# Designing a minibinder against an AraC/XylS-type domain

The site on this HTH araC/xylS-type domain-containing protein from *Syntrophomonas wolfei* posed a mixed chemical problem. Aromatic and aliphatic side chains lay among basic residues and exposed backbone, so a helical binder had to cover a greasy surface without leaving polar groups unpartnered. All structures and binding effects here came from computational models, not measurements.

Target: MHILQFICEHNGEVSIANLEIETGFSARHLQRIFRNCVGIGPKLYCRIVRFRRAYKEILVGQDLTAIAHNRGFSDQSYFCREFKELSGFTPSEFRHLFLMSVFFKTSPI

Starting binder, 74 residues: MDVEEQLKALKEIYKRNEKALEDAKDEIEEVLKEIEELIEIIEKSSSEEEKKEARMRAIYLLVALFDEIEKKLQ

Predicted complex (target, then binder):
């Protein structure tokens, strides 16, 4: 569980090599531990954490170039590609649809 | 990876951590079911607007539920 906190503290910008150094376990062993204790692999977990952070920053209106830079992305194109892969929308598309949509403001969650 | 793969990941995390999430079991399972219904709309609807709205809501629910589960596991 300390591994999950480490990943969250780094906004999902953690490599398998970083986890090996932090924990002392091999990549293969880390994969097994993650699947048994968390339910999914560490690489997938990190991708989801990165997506959730980007999602929240987009909703608060943060500059899309700044979001990419703050997350360790030097290239807005890579950020946009990853976000679209997980959501089906570019960051710009998503922000526009969210601002136009009453649906999210009236949802029962 | 898309919303369907994220749902699958969330289900695996939930399945592995059921004891820790027992107090919120009914709420989590209800939200998971709603996401499944939204994915059916995304896949089957003939309306582009209906698909977009379903995808937006599915993403919202996925993010909200993932946050809630992560908090309970820490």

Each step mutated the incumbent, the best design so far, and was compared with it. Mutations always refer to the binder.

## Step 1: Q74N

Q74N, at the C-terminus, left the ranking about level, and the incumbent stayed. Glutamine had grazed target C8, while the shorter asparagine grazed target L4 and Q5. Trading one marginal contact for another apparently mattered little.

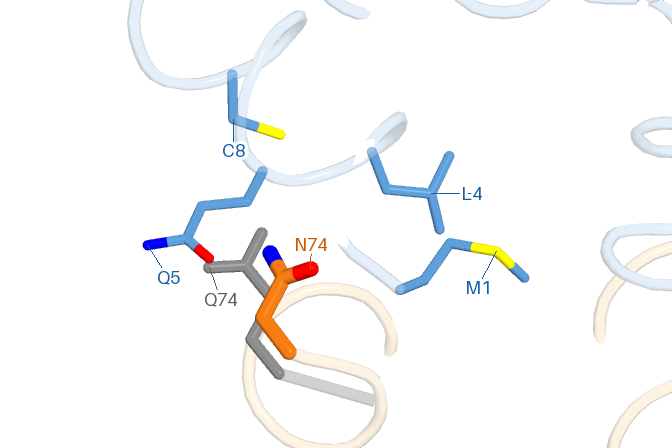
Q74N beside target L4, Q5 and C8, with the old side chain gray, the new one orange and target residues blue. Here and below, any dashes link polar atoms that lie close in one sampled model; the description keeps to bonds found in a majority of the models.

## Step 2: N17Q

N17Q, in helix 1, ranked far lower and was discarded. Asparagine had hydrogen-bonded to the backbone of target V38; with glutamine, the complex could not be modelled reliably. The amide was retained, so its extra reach was the likely problem, since a backbone partner has little freedom to adjust.

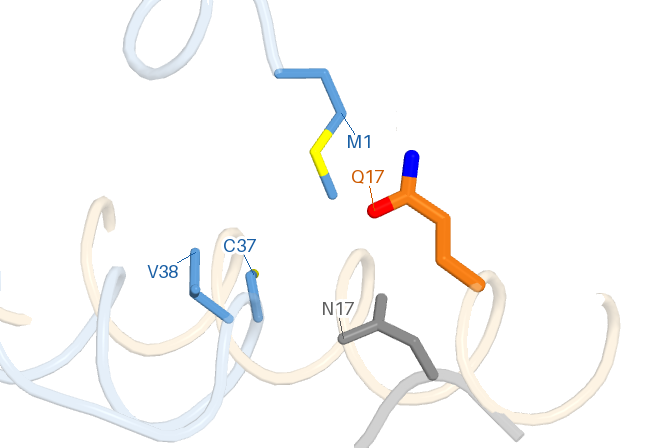
N17Q laid onto the earlier pose, near target C37 and V38.

## Step 3: R16T

R16T ranked higher and became the incumbent. This helix 1 arginine had lain along target N36 through G39, hydrogen-bonding to the N36 backbone. Threonine gave up that bond and kept only the packing on V38 and G39. A compact side chain may have fitted this edge with less cost in flexibility and desolvation.

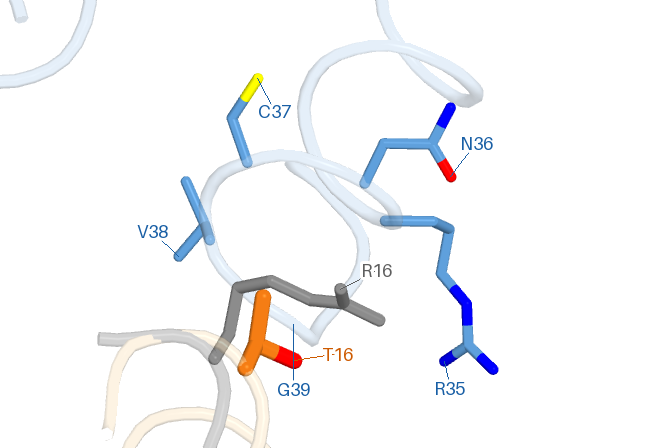
R16T with target residues R35 through G39.

## Step 4: Q6H+E70D

By the model, Q6H+E70D was more likely to bind, and both mutations were carried forward. In helix 1, histidine kept glutamine's contact with target F51 and added I48, but lost the hydrogen bond to the L86 backbone. In helix 3, aspartate preserved glutamate's hydrogen bond to target Y45 and salt bridge with R52. Either ring packing or a shorter, less mobile acid could have helped; this step did not separate them.

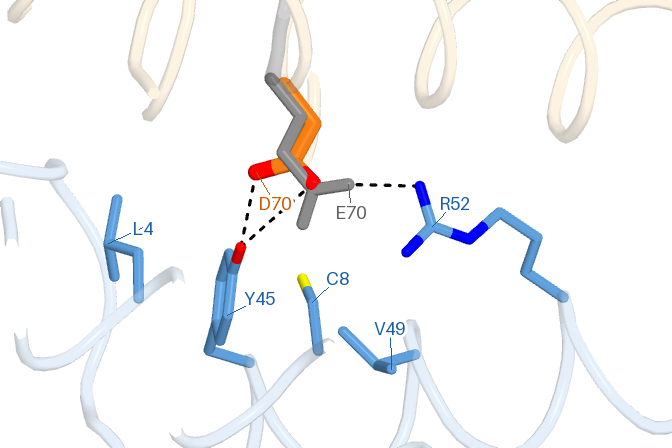
E70D near target C8, Y45 and R52.

## Step 5: I13E+Q74M

I13E+Q74M fell far below the incumbent and was dropped. Binder I13, in helix 1, had packed against target I40, while Q74 now touched target L4 and hydrogen-bonded to Y45 and the Q5 backbone. The variant had no dependable pose. Charge against a hydrophobic patch was a plausible cause, though methionine also removed the terminal side chain's amide.

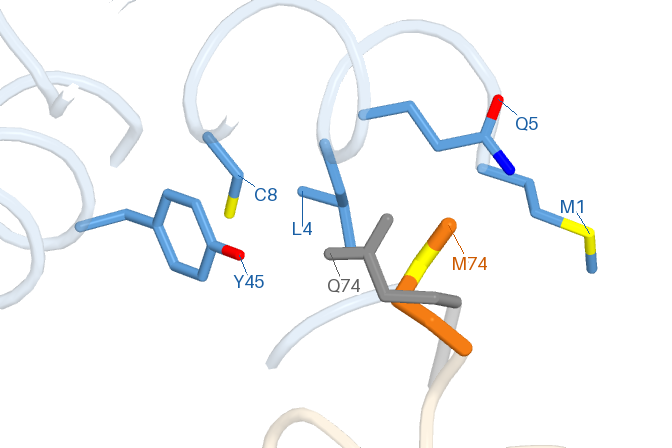
Q74M laid onto the earlier pose, near target L4, Q5 and Y45.

## Step 6: E34Y

E34Y, in helix 2, made binding much less likely by the model and was rejected. Glutamate had only brushed target P108, and tyrosine found no consistent partner. Elsewhere, binder V31, M56 and Y60 lost contact with target I109, F89 and S107, respectively. The local contacts did not explain so large an effect.

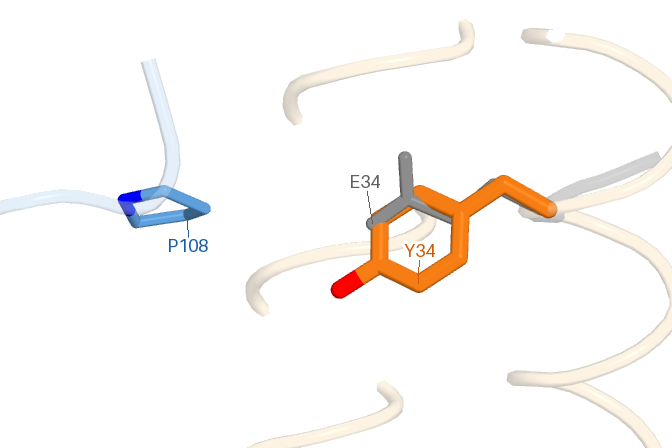
E34Y with target P108.

## Step 7: N17R+E30D+R57P+I59V

N17R+E30D+R57P+I59V ranked far lower, so the incumbent stood. No reliable complex emerged. Binder N17 had bonded to target V38, and E30 in helix 2 had skimmed P108. In helix 3, R57 had bonded to the backbone of target F103 and T106, while I59 sat against F51, Y55, S87, F89 and F94. Proline could have disrupted the helix, arginine overshot its backbone partner, or valine underfilled the aromatic patch.

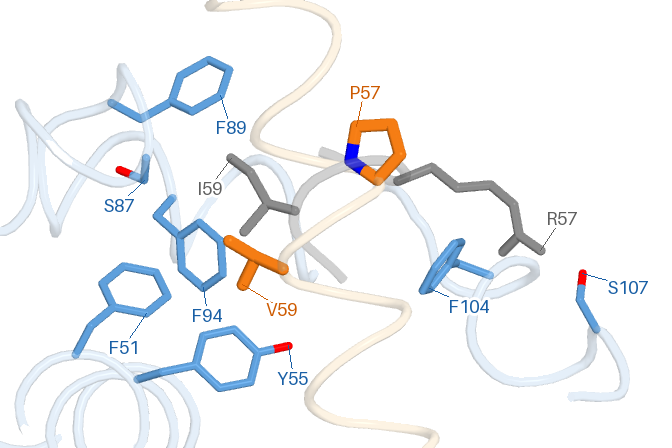
I59V and R57P with target F51, Y55, F89, F94, F104 and S107.

## Step 8: D2S+E5I+A20R+I59L

D2S+E5I+A20R+I59L ranked higher and took over as incumbent. In helix 1, D2 had hovered near target E85 and L86, whereas serine packed on L86 and S87 and hydrogen-bonded to the G88 backbone. Isoleucine reached target L86 where E5 had lacked a stable partner. Position 20 went from no steady contact to grazing target M1, and L59 kept only S87 and F89 of isoleucine's partners.

Binder H6 also bonded to the L86 backbone, while binder M1 left that residue. Removing acids near target E85 and covering L86 offered a reasonable explanation, but no mutation was isolated.

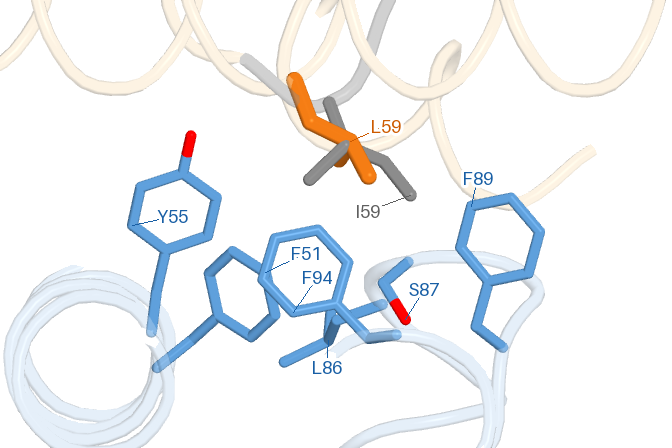
I59L among target F51, Y55, S87, F89 and F94.

## Step 9: E53S+R55Y+V63D+D70T

The helix 3 combination E53S+R55Y+V63D+D70T was much less likely to bind, by the model, and was not kept. Serine lost a faint contact with target T106. Tyrosine extended R55's packing on target F89 to F94 and F98 and bonded to the S87 backbone. D63 formed salt bridges with target R52 and K56 and a hydrogen bond to Y55, where valine had simply packed on R52 and Y55.

However, T70 lost the R52 salt bridge and Y45 hydrogen bond, and binder H6 released target F51 and L86. The new interactions may not have repaid those losses and the cost of desolvating D63.

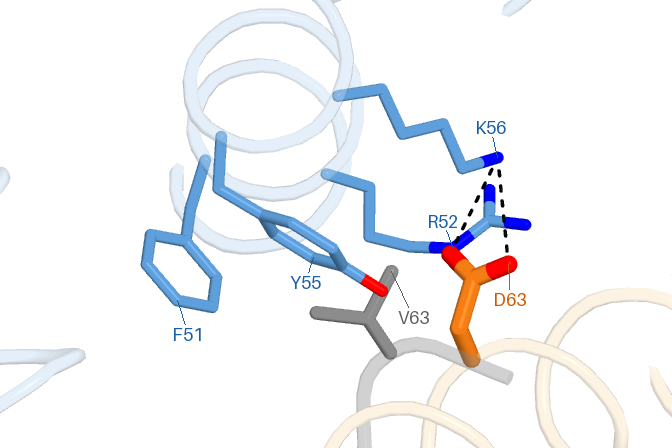
V63D with target F51, R52, Y55 and K56.

## Step 10: E49G+E53A

E49G+E53A ranked about the same, leaving the incumbent in place. Both helix 3 glutamates had lightly touched target T106. Glycine made no lasting contact and alanine met target P108, suggesting that neither acid contributed much.

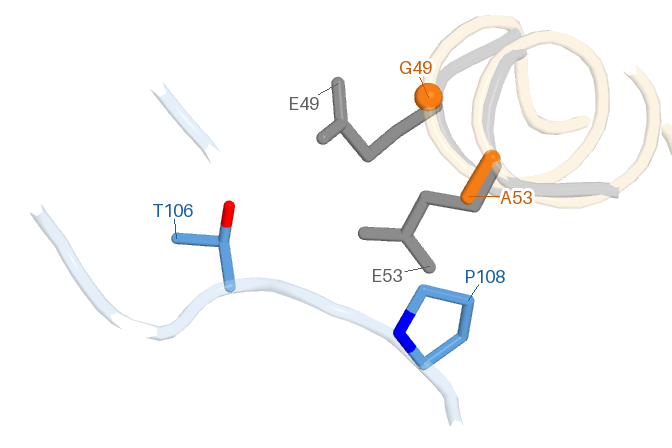
E53A and E49G near target T106 and P108.

## Step 11: I5L+L59N+F66L+L73F

I5L+L59N+F66L+L73F ranked lower and was set aside. Binder position 5 lost target L86, and N59 gave up F89 while hydrogen-bonding to the S87 backbone. Further along helix 3, L66 kept target I48 and R52 but lost Y45. F73 packed on target M1 and L4 without the former backbone hydrogen bond to M1. Reduced hydrophobic coverage probably contributed, though no single mutation could be blamed.

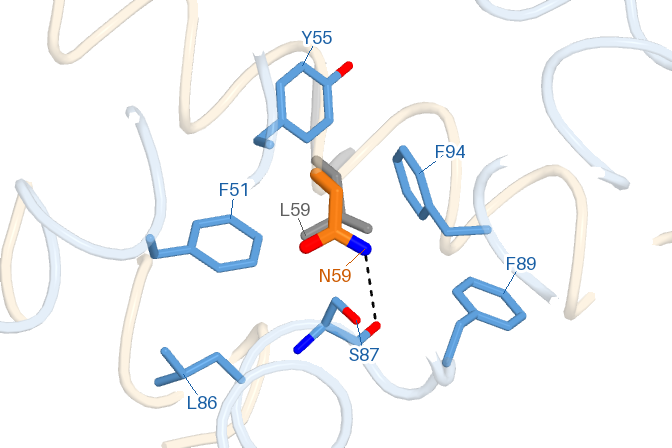
L59N with target F51, L86, S87 and F89.

## Step 12: S2T+I13E+L59I+F66M

With S2T+I13E+L59I+F66M the ranking dropped steeply, and the incumbent remained. The pose shifted. Threonine retained target L86 but lost S87 and the G88 bond, E13 abandoned V38 and I40, I59 exchanged F89 for F94, and M66 held only R52. Both variants containing I13E had now ranked far lower, consistent with a hydrophobic requirement there, although neither tested it alone.

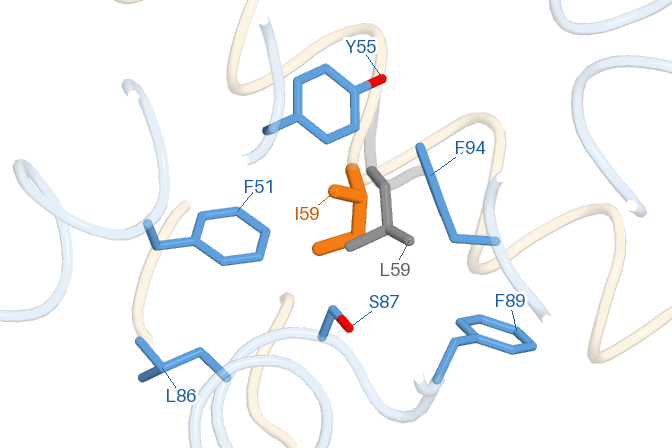
L59I with target F51, S87, F89 and F94.

## Step 13: E49G+K52A

E49G+K52A left the modelled likelihood of binding essentially unchanged and was not adopted. Glycine again lost the slight contact with target T106. Binder K52, also in helix 3, had packed on target L97, and alanine touched F89 instead. The lysine's length and charge seemed dispensable.

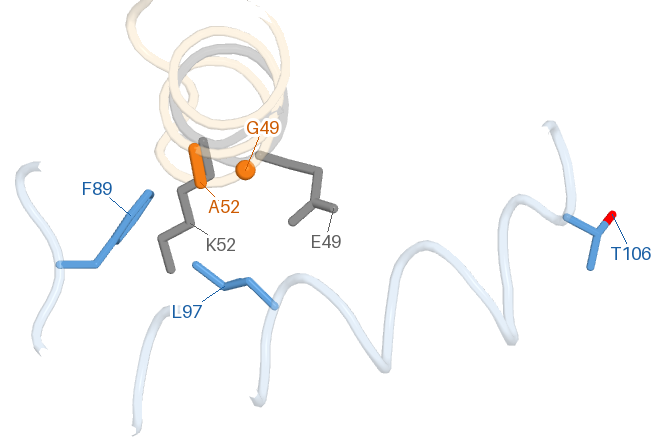
K52A and E49G with target F89, L97 and T106.

## Step 14: E53A

E53A alone ranked level with the incumbent, which was retained. The glancing contact with target T106 disappeared without replacement, supporting a peripheral role for this glutamate.

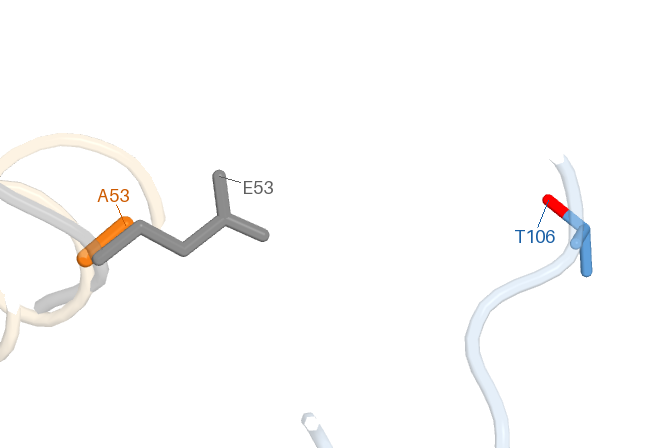
E53A beside target T106.

## Step 15: H6Q

Restoring glutamine with H6Q made no clear difference to the ranking, so histidine stayed. Both residues packed on target F51 and L86 and hydrogen-bonded to the L86 backbone. In this background the ring was evidently unnecessary, which hinted, without proof, that E70D had mattered more in step 4.

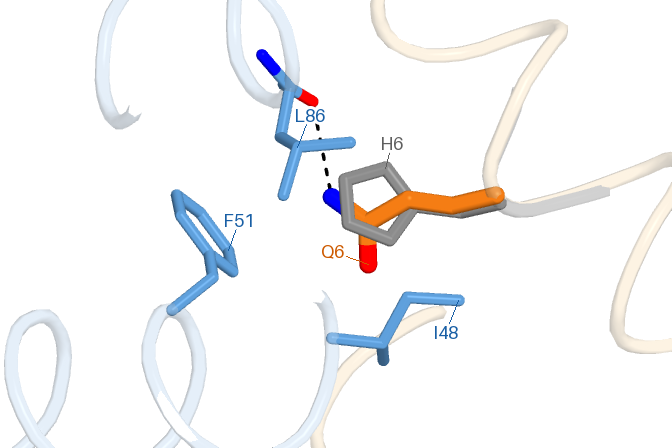
H6Q with target I48, F51 and L86.

## Step 16: L59Q

L59Q ranked far lower and was discarded. Leucine had packed on target S87 and F89; glutamine instead touched F51 and hydrogen-bonded to the L86 backbone. Binder S2 and I5 also lost their packing on L86. This single mutation suggested that a hydrogen bond could not compensate for placing an amide against the aromatic patch.

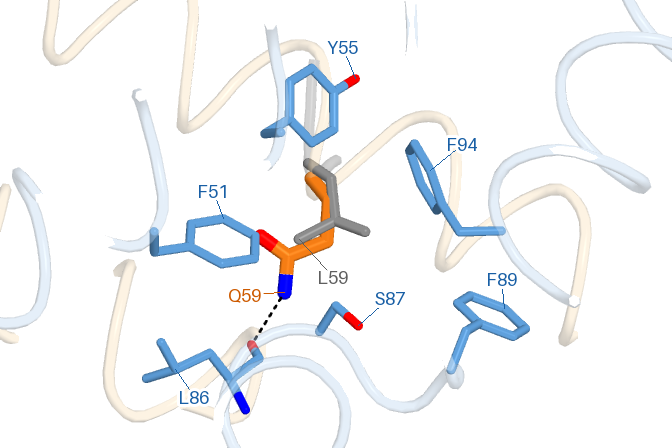
L59Q among target F51, L86, S87 and F89.

## The resulting design

The step 8 design was the best overall, carrying D2S+E5I+Q6H+R16T+A20R+I59L+E70D. It ranked far higher than the starting binder, and its predicted interface was confident.

Final sequence: MSVEIHLKALKEIYKTNEKRLEDAKDEIEEVLKEIEELIEIIEKSSSEEEKKEARMRALYLLVALFDEIDKKLQ

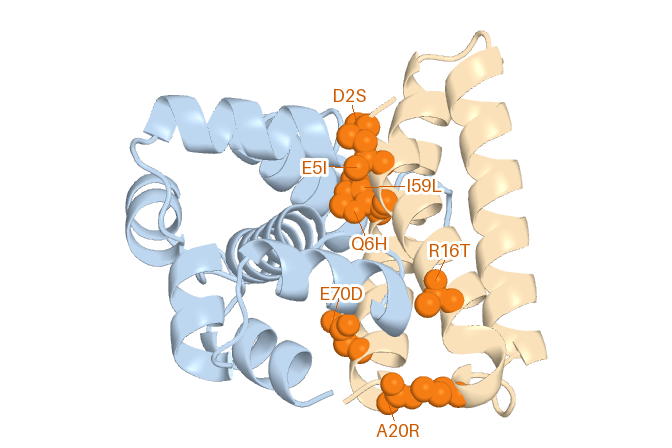
The whole final complex, with the target pale blue, the binder pale orange and side chains that differ from the start as orange spheres.

## What this target wanted

The predictions favored a hydrophobic center on binder helix 3: an aliphatic residue at 59 against target S87 and F89, M56 against F89, F94, L97 and F98, and F66 against Y45, I48 and R52. Beside it, V63 packed on target Y55, acidic D67 paired with R52 and K56, and D70 engaged R52 and Y45. M56 and D67 were never varied, so their importance rested on modelled contacts alone.

On helix 1, the favored design placed small, polar S2 and hydrophobic I5 near target L86, with histidine or glutamine at 6 bonding to its backbone. Hydrophobic I13 covered target V38 and I40, compact T16 lay beside them, and N17 supplied a short amide for the V38 backbone. Binder positions 49, 52 and 53 tolerated the smaller residues tried.

The clearest things to avoid, by the model, were a longer side chain at 17, glutamine at 59 and tyrosine at 34. Combined mutations also cautioned against charge at 13 or 63, proline within helix 3, and losing the acid at 70.